Biochemist: The target is a phage head-tail connector protein from Bacillales, and the site is a helical patch on its surface.

The target sequence is: MISNEILEDFKRRLRITHSSENEMITSLLEQSYADIQYKCGHFNLDENIRGKELVLERTRYLYHDAIEYFEERFVNQIHSLGIELSVNGSDDNDTSQLQT

The starting minibinder is: GLKELRKLIKKNFDSFSPEAKKIVKQLEKLLDIPDSEISFQEFANKLVVLIFKVKKYFKDNPDSVTKEERKVMKKLLKELLKKFFRLEARANSQ

Folding the sequences together gives this model.
Amino acid sequence: MISNEILEDFKRRLRITHSSENEMITSLLEQSYADIQYKCGHFNLDENIRGKELVLERTRYLYHDAIEYFEERFVNQIHSLGIELSVNGSDDNDTSQLQT
Amino acid sequence: GLKELRKLIKKNFDSFSPEAKKIVKQLEKLLDIPDSEISFQEFANKLVVLIFKVKKYFKDNPDSVTKEERKVMKKLLKELLKKFFRLEARANSQ
């Protein structure tokens, strides 16, 4: 579940001042959070700065209908998050997910 | 820190399984390469392989991995992660 704090942070970064798209934006944030965790491993949005930034950036690309450019632009950050979570994560069984 | 980890390794190494000894030596070898002698990409590639080996060792040996083996390998991986981010920052500044 995306917190209201994360939703407001996203809106602030994009200078969105209305609430008419809140449900849609929350859905995009949820999709991005699931995708980043699938690629990199499990993390808490409130506790991982690199993971949070990737989720927000992925959602920005989704919001502007440009998602096909996200992975290419952020390949290094995605890889680095995967390495961080592989070492520091609480889930010791995701070895098959960390391949370069 | 690192000094305490090296002391822990020296104290416990002889008690480690042959496979754990190999993995710990590989982790130490990568940690010991001077920053000036390895690129970020080469370091990252080597680190991914060693993370896989450590996780596979824990998964394949759930009943035989000792507390000391687990502690040493996890601490070595954490030191390697610090080096990873240090080398990443260097690469991004170039």
């Amino acid at each position: 579940m995306i917190s209201n704090e994360i939703l407001e942070d996203f809106k602030r970064r994009l200078r969105i001042t209305h609430s008419s798209e809140n449900e849609m934006i929350t859905s995009l944030l949820e999709q991005s959070y699931a995708d980043i965790q699938y690629k990199c491993g499990h993390f808490n949005l409130d506790e991982n700065i690199r993971g949070k930034e990737l989720v927000l950036e992925r959602t920005r690309y989704l919001y502007h209908d440009a998602i096909e450019y996200f992975e290419e632009r952020f390949v290094n950050q995605i890889h680095s998050l995967g390495i961080e979570l592989s070492v520091n994560g609480s889930d010791d069984n995701d070895t098959s997910q960390l391949q370069t | 820190g690192l000094k305490e980890l090296r002391k822990l390794i020296k104290k416990n190494f002889d008690s480690f399984s042959p496979e754990a000894k190999k993995i710990v030596k590989q982790l130490e070898k990568l940690l010991d390469i001077p920053d000036s002698e390895i690129s970020f990409q080469e370091f990252a590639n080597k680190l991914v392989v060693l993370i896989f080996k450590v996780k596979k060792y824990f998964k394949d040996n759930p009943d035989s991995v000792t507390k000391e083996e687990r502690k040493v390998m996890k601490k070595l991986l954490k030191e390697l992660l610090k080096k990873f981010f240090r080398l990443e920052a260097r690469a991004n500044s170039q």

How do they meet?

Structural biologist: Binder helices 3 and 4 cover target Ile83 and Val87, with polar contacts around them. All structures and binding changes here are computed predictions, not measurements.

Biochemist: The first design puts glycine in place of binder Ala44, which has no steady contact, and arginine in place of Glu88, which salt-bridges target Arg50 and hydrogen-bonds target Ser80. Is it likely to be stickier?

Structural biologist: No, likely far less sticky, with no reliable placement. Arginine may repel target Arg50, and glycine may loosen helix 3.

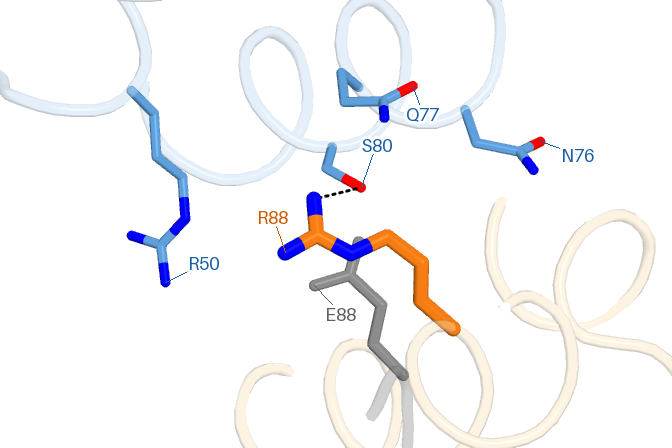
Arginine (orange) in place of binder Glu88 (gray), near target Arg50 and Ser80 (blue). Dashes in these pictures mark polar contacts in a single prediction; some don't hold up in repeat predictions, and the text doesn't count them.

Biochemist: Next, leucine replaces Lys55, which packs against target Ser86 and hydrogen-bonds its backbone, and histidine replaces Lys74, which grazes target Asp92. True or false: this favors binding.

Structural biologist: False; predicted binding falls, and the pose is uncertain. Leucine's inability to make that hydrogen bond may matter.

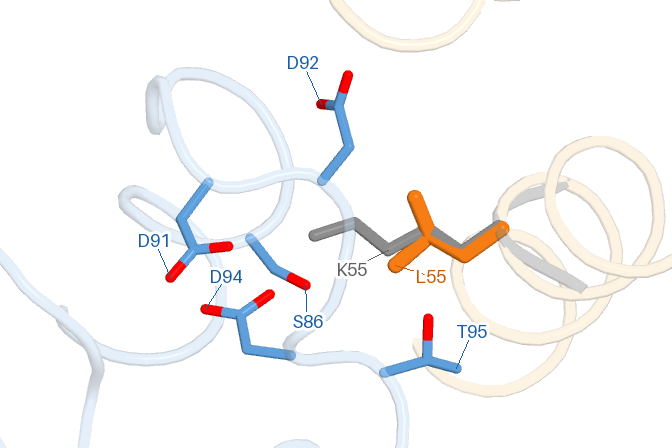
Leucine in place of Lys55, overlaid on the earlier pose near target Ser86.

Biochemist: What is the effect of arginine in place of Phe52, which lacks steady contacts, and tyrosine in place of Lys78, which hydrogen-bonds target Asn88?

Structural biologist: Strongly negative, as modelled. No clear docking emerges, perhaps because rigid tyrosine cannot reproduce lysine's bond.

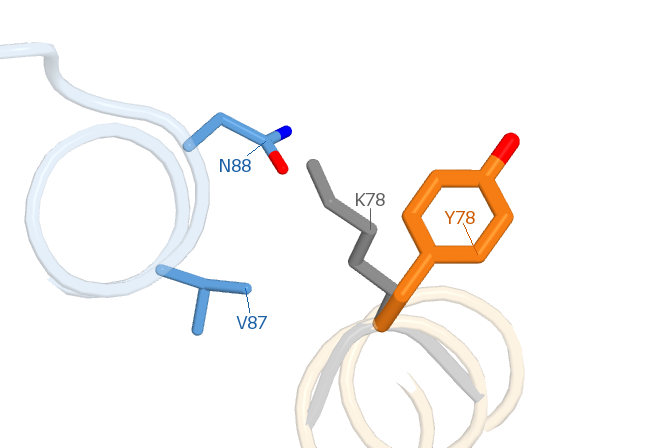
Tyrosine in place of Lys78, overlaid near target Val87 and Asn88.

Biochemist: Now tyrosine replaces Phe40, which brushes target Ser80, while lysine replaces Phe52 and asparagine replaces loop residue Asp63, neither in steady contact. True or false: binding weakens.

Structural biologist: False; predicted binding strengthens, making this the incumbent, the design to build on. Tyr40 brushes target Asn76 and Ser80, and Asn63 stays uninvolved. Binder Lys52 and Val48 now lie against target Leu98, which may help, though no mutation is isolated.

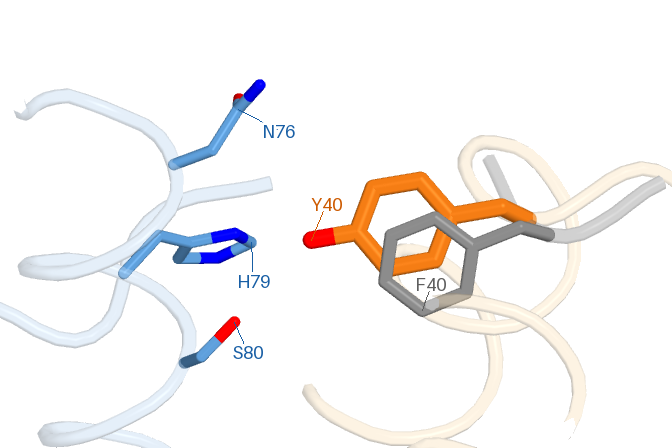
Tyrosine in place of Phe40, near target Asn76, His79 and Ser80.

Biochemist: Binder Leu81 contacts target Ile83, Glu84 and Val87; binder Phe84 contacts target Ser80 and Ile83. Would phenylalanine and tyrosine, respectively, be stickier?

Structural biologist: No, likely much less sticky, without a dependable pose. The extra bulk may crowd the middle of the interface.

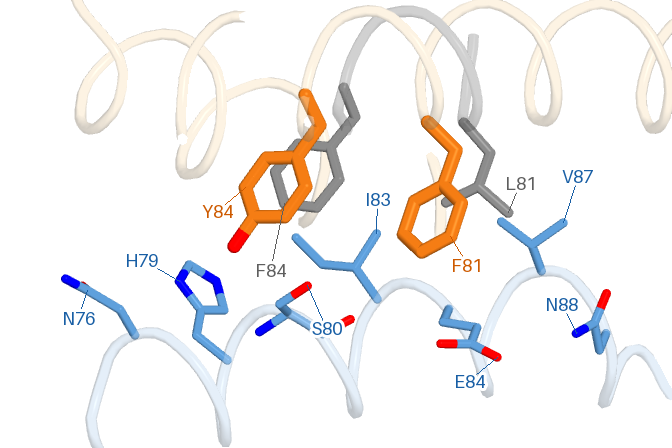
Phenylalanine and tyrosine in place of Leu81 and Phe84, near target Ser80, Ile83 and Val87.

Biochemist: Arginine replaces Asn45, which skims target Thr100, and asparagine replaces Lys52, which rests on target Leu98. True or false: this favors binding over the incumbent.

Structural biologist: False; predicted binding barely shifts, so the incumbent stays. Arg45 finds no steady partner, and Asn52 only grazes target Gln97 and Leu98, suggesting that lysine's packing is dispensable.

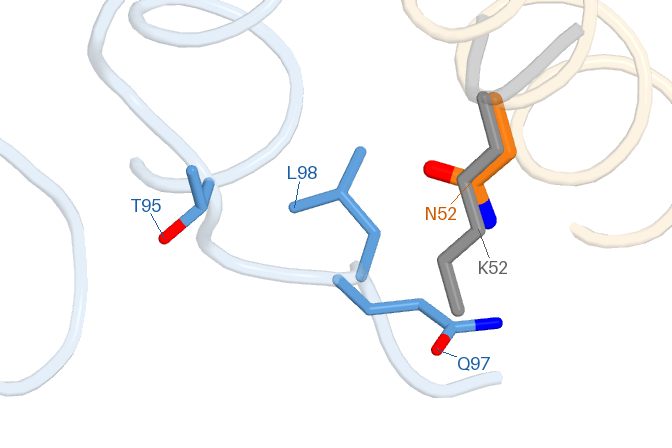
Asparagine in place of Lys52, near target Gln97 and Leu98.

Biochemist: Take methionine in place of Asn45, lysine in place of Ile51, and serine in place of Phe84. Ile51 contacts target Val87 and Leu98, and Phe84 helps cover target Ile83. The effect?

Structural biologist: Sharply negative in the prediction, with placement unresolved. Charged and polar side chains probably suit that greasy surface poorly.

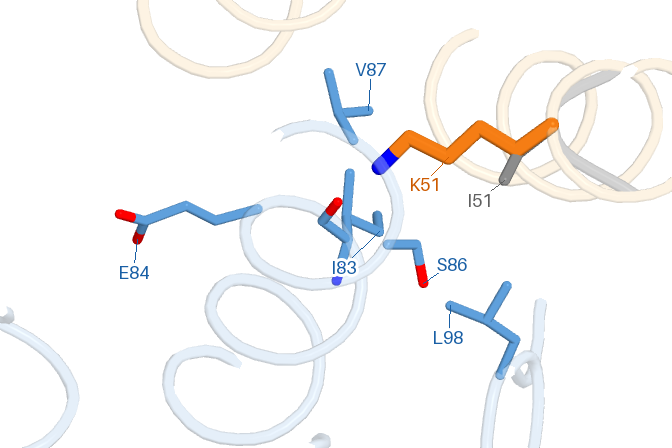
Lysine in place of Ile51, overlaid near target Val87 and Leu98.

Biochemist: Phenylalanine replaces Leu77 and arginine replaces Leu81; both leucines touch target Val87. True or false: the binder becomes weaker.

Structural biologist: True, it is predicted to be far weaker, with no trustworthy pose. Burying arginine's charge against target Ile83 and Val87 is probably costly.

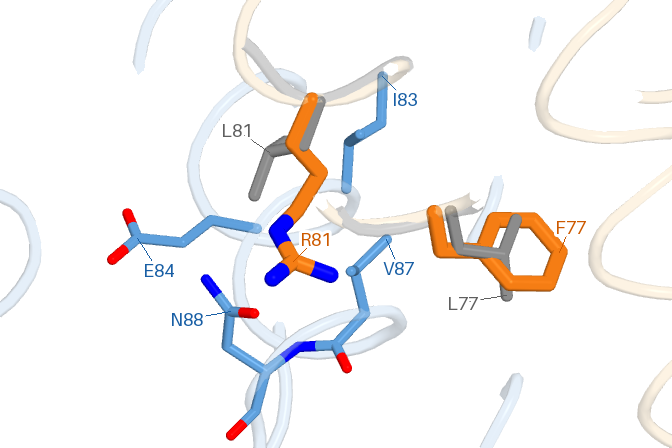
Arginine and phenylalanine in place of Leu81 and Leu77, overlaid near target Ile83 and Val87.

Biochemist: Valine replaces Ile51, against target Val87 and Leu98, and methionine replaces Glu88, the partner of target Arg50 and Ser80. Stickier?

Structural biologist: No, likely far less sticky, and the docking is uncertain. Valine trims the packing while methionine gives up glutamate's polar bonds; either could be responsible.

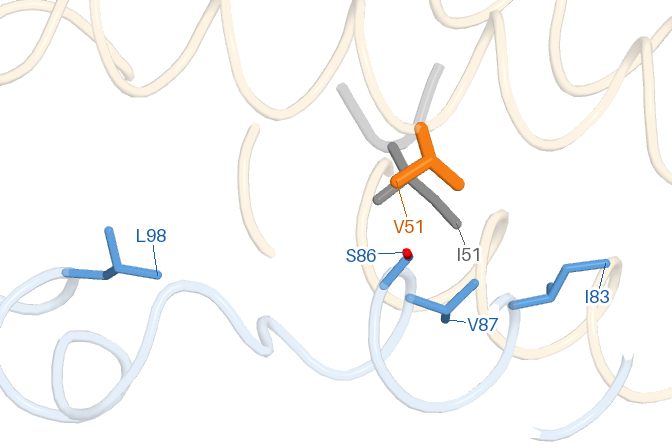
Valine in place of Ile51, near target Val87 and Leu98.

Biochemist: Arginines replace Lys55, bonded to target Ser86, and Lys74, grazing target Asp92. Glycine replaces Leu77, against target Val87. True or false: binding benefits.

Structural biologist: False; computed binding suffers greatly, leaving no settled pose. The charges are preserved, but arginine has a different shape, and glycine may destabilize helix 4.

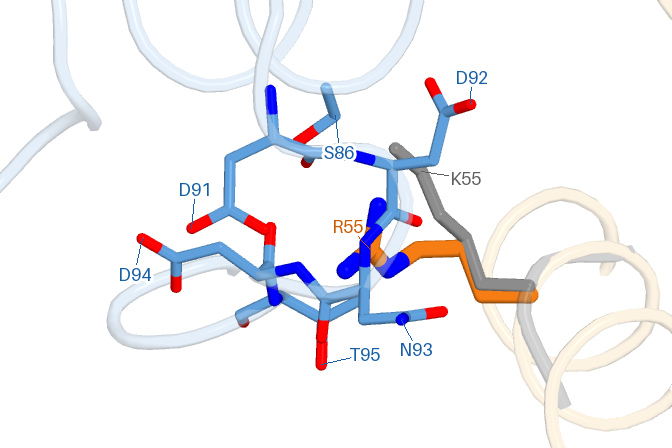
Arginine in place of Lys55, overlaid near target Ser86 and Thr95.

Biochemist: Tryptophans replace Tyr40, brushing target Asn76 and Ser80, and Glu88, bonded to target Arg50 and Ser80. Methionine replaces Lys55, contacting target Ser86 and Thr95. What is the effect?

Structural biologist: Heavily negative, by prediction, with no convincing placement. Losing two polar anchors while adding bulky rings could explain it.

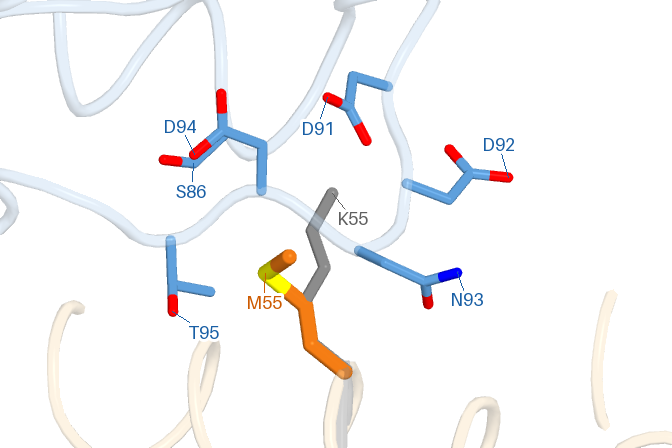
Methionine in place of Lys55, overlaid near target Ser86 and Thr95.

Biochemist: Consider arginine in place of Lys55, at target Ser86, with isoleucine in place of Leu77, at target Val87. True or false: binding weakens.

Structural biologist: True, modelled binding is much weaker, and the pose unreliable. Both mutations are conservative, so exact shape may matter at one or both positions.

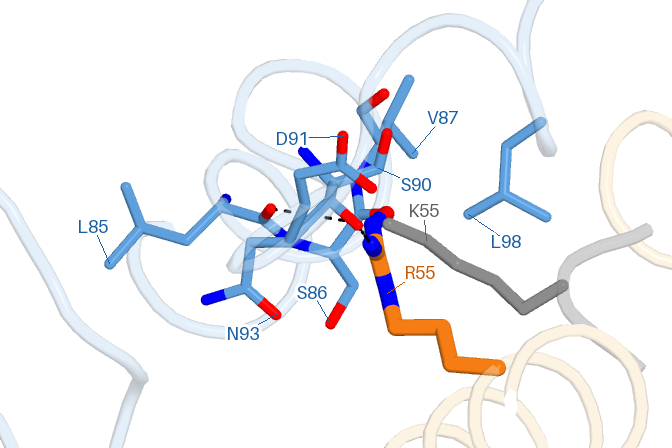
Arginine in place of Lys55, near target Ser86 and Val87.

Biochemist: Glycine replaces Phe85, which lies on target Arg50 and Glu84, and phenylalanine replaces Glu88, that arginine's salt-bridge partner. Is this stickier?

Structural biologist: No, likely far less so, with no secure docking. Helix 4 probably loses both packing and polar contacts around target Arg50.

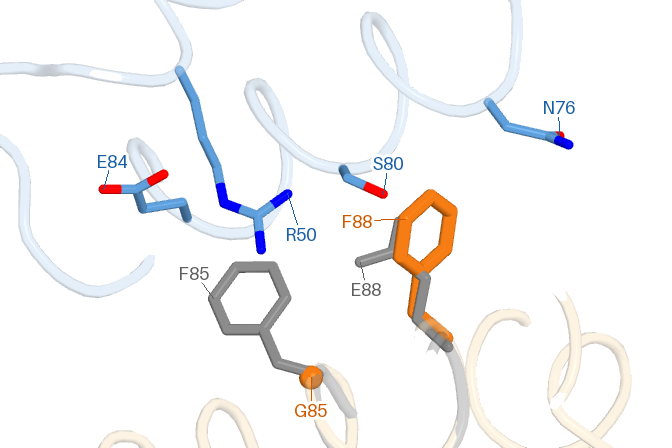
Phenylalanine and glycine in place of Glu88 and Phe85, overlaid near target Arg50 and Glu84.

Biochemist: Lysine replaces Leu47, which just reaches target Ile83, and arginine replaces Glu88, paired with target Arg50 and Ser80. True or false: this favors binding.

Structural biologist: False; expected binding drops steeply, without a definite pose. Both positive charges may be misplaced, one beside a hydrocarbon side chain and the other beside an arginine.

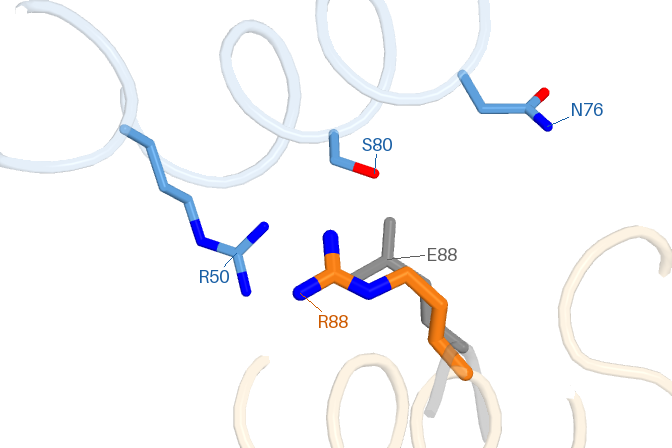
Arginine in place of Glu88, overlaid near target Arg50 and Ser80.

Biochemist: And the effect of arginines in place of Leu47, skimming target Ile83, and Phe85, against target Arg50 and Glu84?

Structural biologist: Very negative in the model, with placement unclear. Charge burial at 47 and repulsion between binder Arg85 and target Arg50 are both plausible.

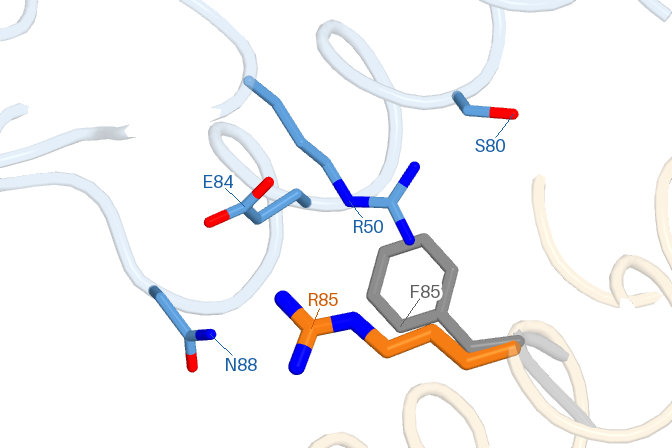
Arginine in place of Phe85, overlaid near target Arg50 and Glu84.

Biochemist: Phenylalanine replaces Leu47, skimming target Ile83, and leucine replaces Phe84, against target Ser80 and Ile83. True or false: the binder becomes weaker.

Structural biologist: False; it is predicted to bind far more strongly and becomes the incumbent. Phe47 packs against target Ile83 and Val87, while Leu84 keeps its predecessor's contacts. Tyr40 now rests on target Asn76 and hydrogen-bonds the backbones of target Asn76 and Ser80. Packing is lost between Val48 and target Leu98, and between Lys55 and target Ser86. Together, the mutations may redistribute bulk so the helices seat better.

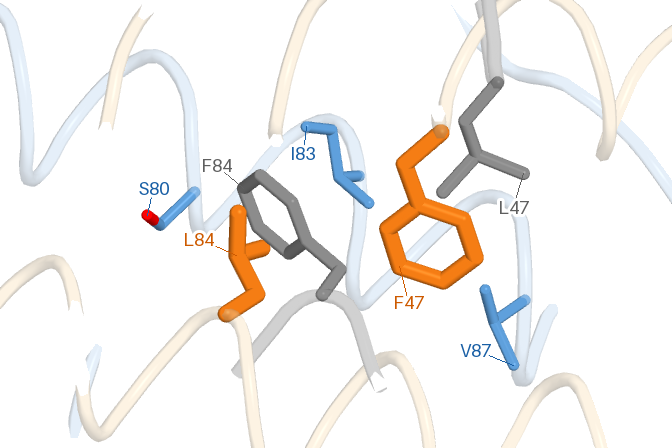
Leucine and phenylalanine in place of Phe84 and Leu47, near target Ser80, Ile83 and Val87.

Biochemist: Leucine replaces Lys55, still bonded to target Ser86. Serine replaces Glu88, which now lies against target Asn76 and Gln77 and hydrogen-bonds target Ser80. Stickier?

Structural biologist: No, likely much less sticky. Leu55 contacts target Ser90, Ser88 only grazes glutamate's former partners, and Tyr40 gains a hydrogen bond to target His79. That apparently cannot repay the two lost hydrogen bonds.

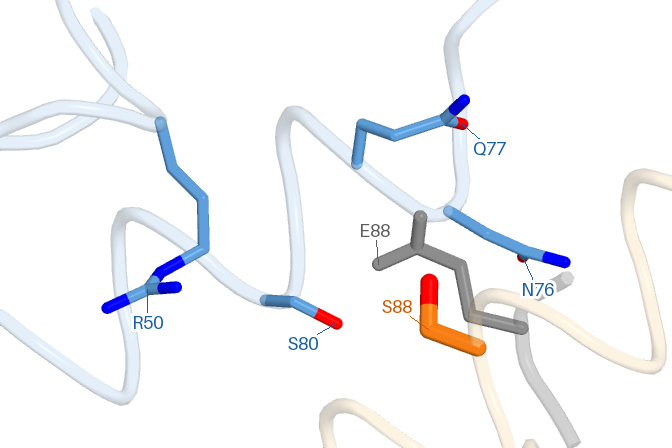
Serine in place of Glu88, near target Asn76, Gln77 and Ser80.

Biochemist: Which design comes out best?

Structural biologist: The one carrying Tyr40, Phe47, Lys52, Asn63 and Leu84, with a confidently modelled interface and far better predicted binding than the start.

Its sequence is: GLKELRKLIKKNFDSFSPEAKKIVKQLEKLLDIPDSEISYQEFANKFVVLIKKVKKYFKDNPNSVTKEERKVMKKLLKELLKKLFRLEARANSQ

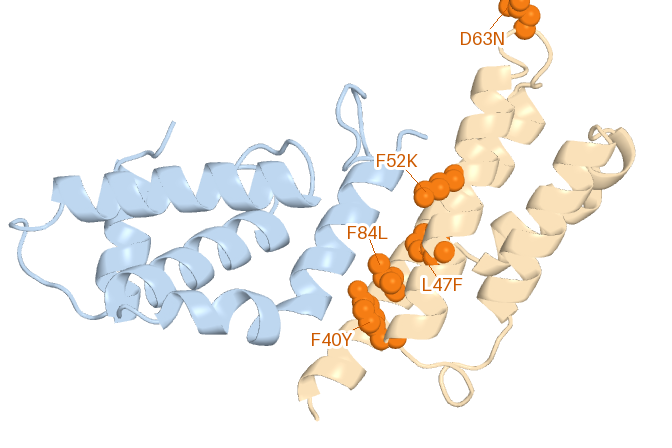
The final complex, with the target pale blue, the binder pale orange and mutated side chains as orange spheres.

Biochemist: So what does this target want from a binder?

Structural biologist: The predictions favor a fitted hydrophobic cover over target Ile83 and Val87, supplied by binder Phe47, Val48, Ile51, Leu81 and Leu84, with Phe85 against target Arg50, Ser80 and Glu84. Around it they favor hydrogen-bonding side chains: Tyr40 to target Asn76 and Ser80, Lys55 to the backbone of target Ser86, Lys78 to target Asn88, and Glu88 to target Ser80. The starting salt bridge is absent from the best design.

Because the mutations come in groups, individual blame remains an inference. Still, the predictions disfavor designs that put charge in the hydrophobic cover, glycine in the contacting helices or arginine near target Arg50, and those that replace binder Lys55, Lys78 or Glu88.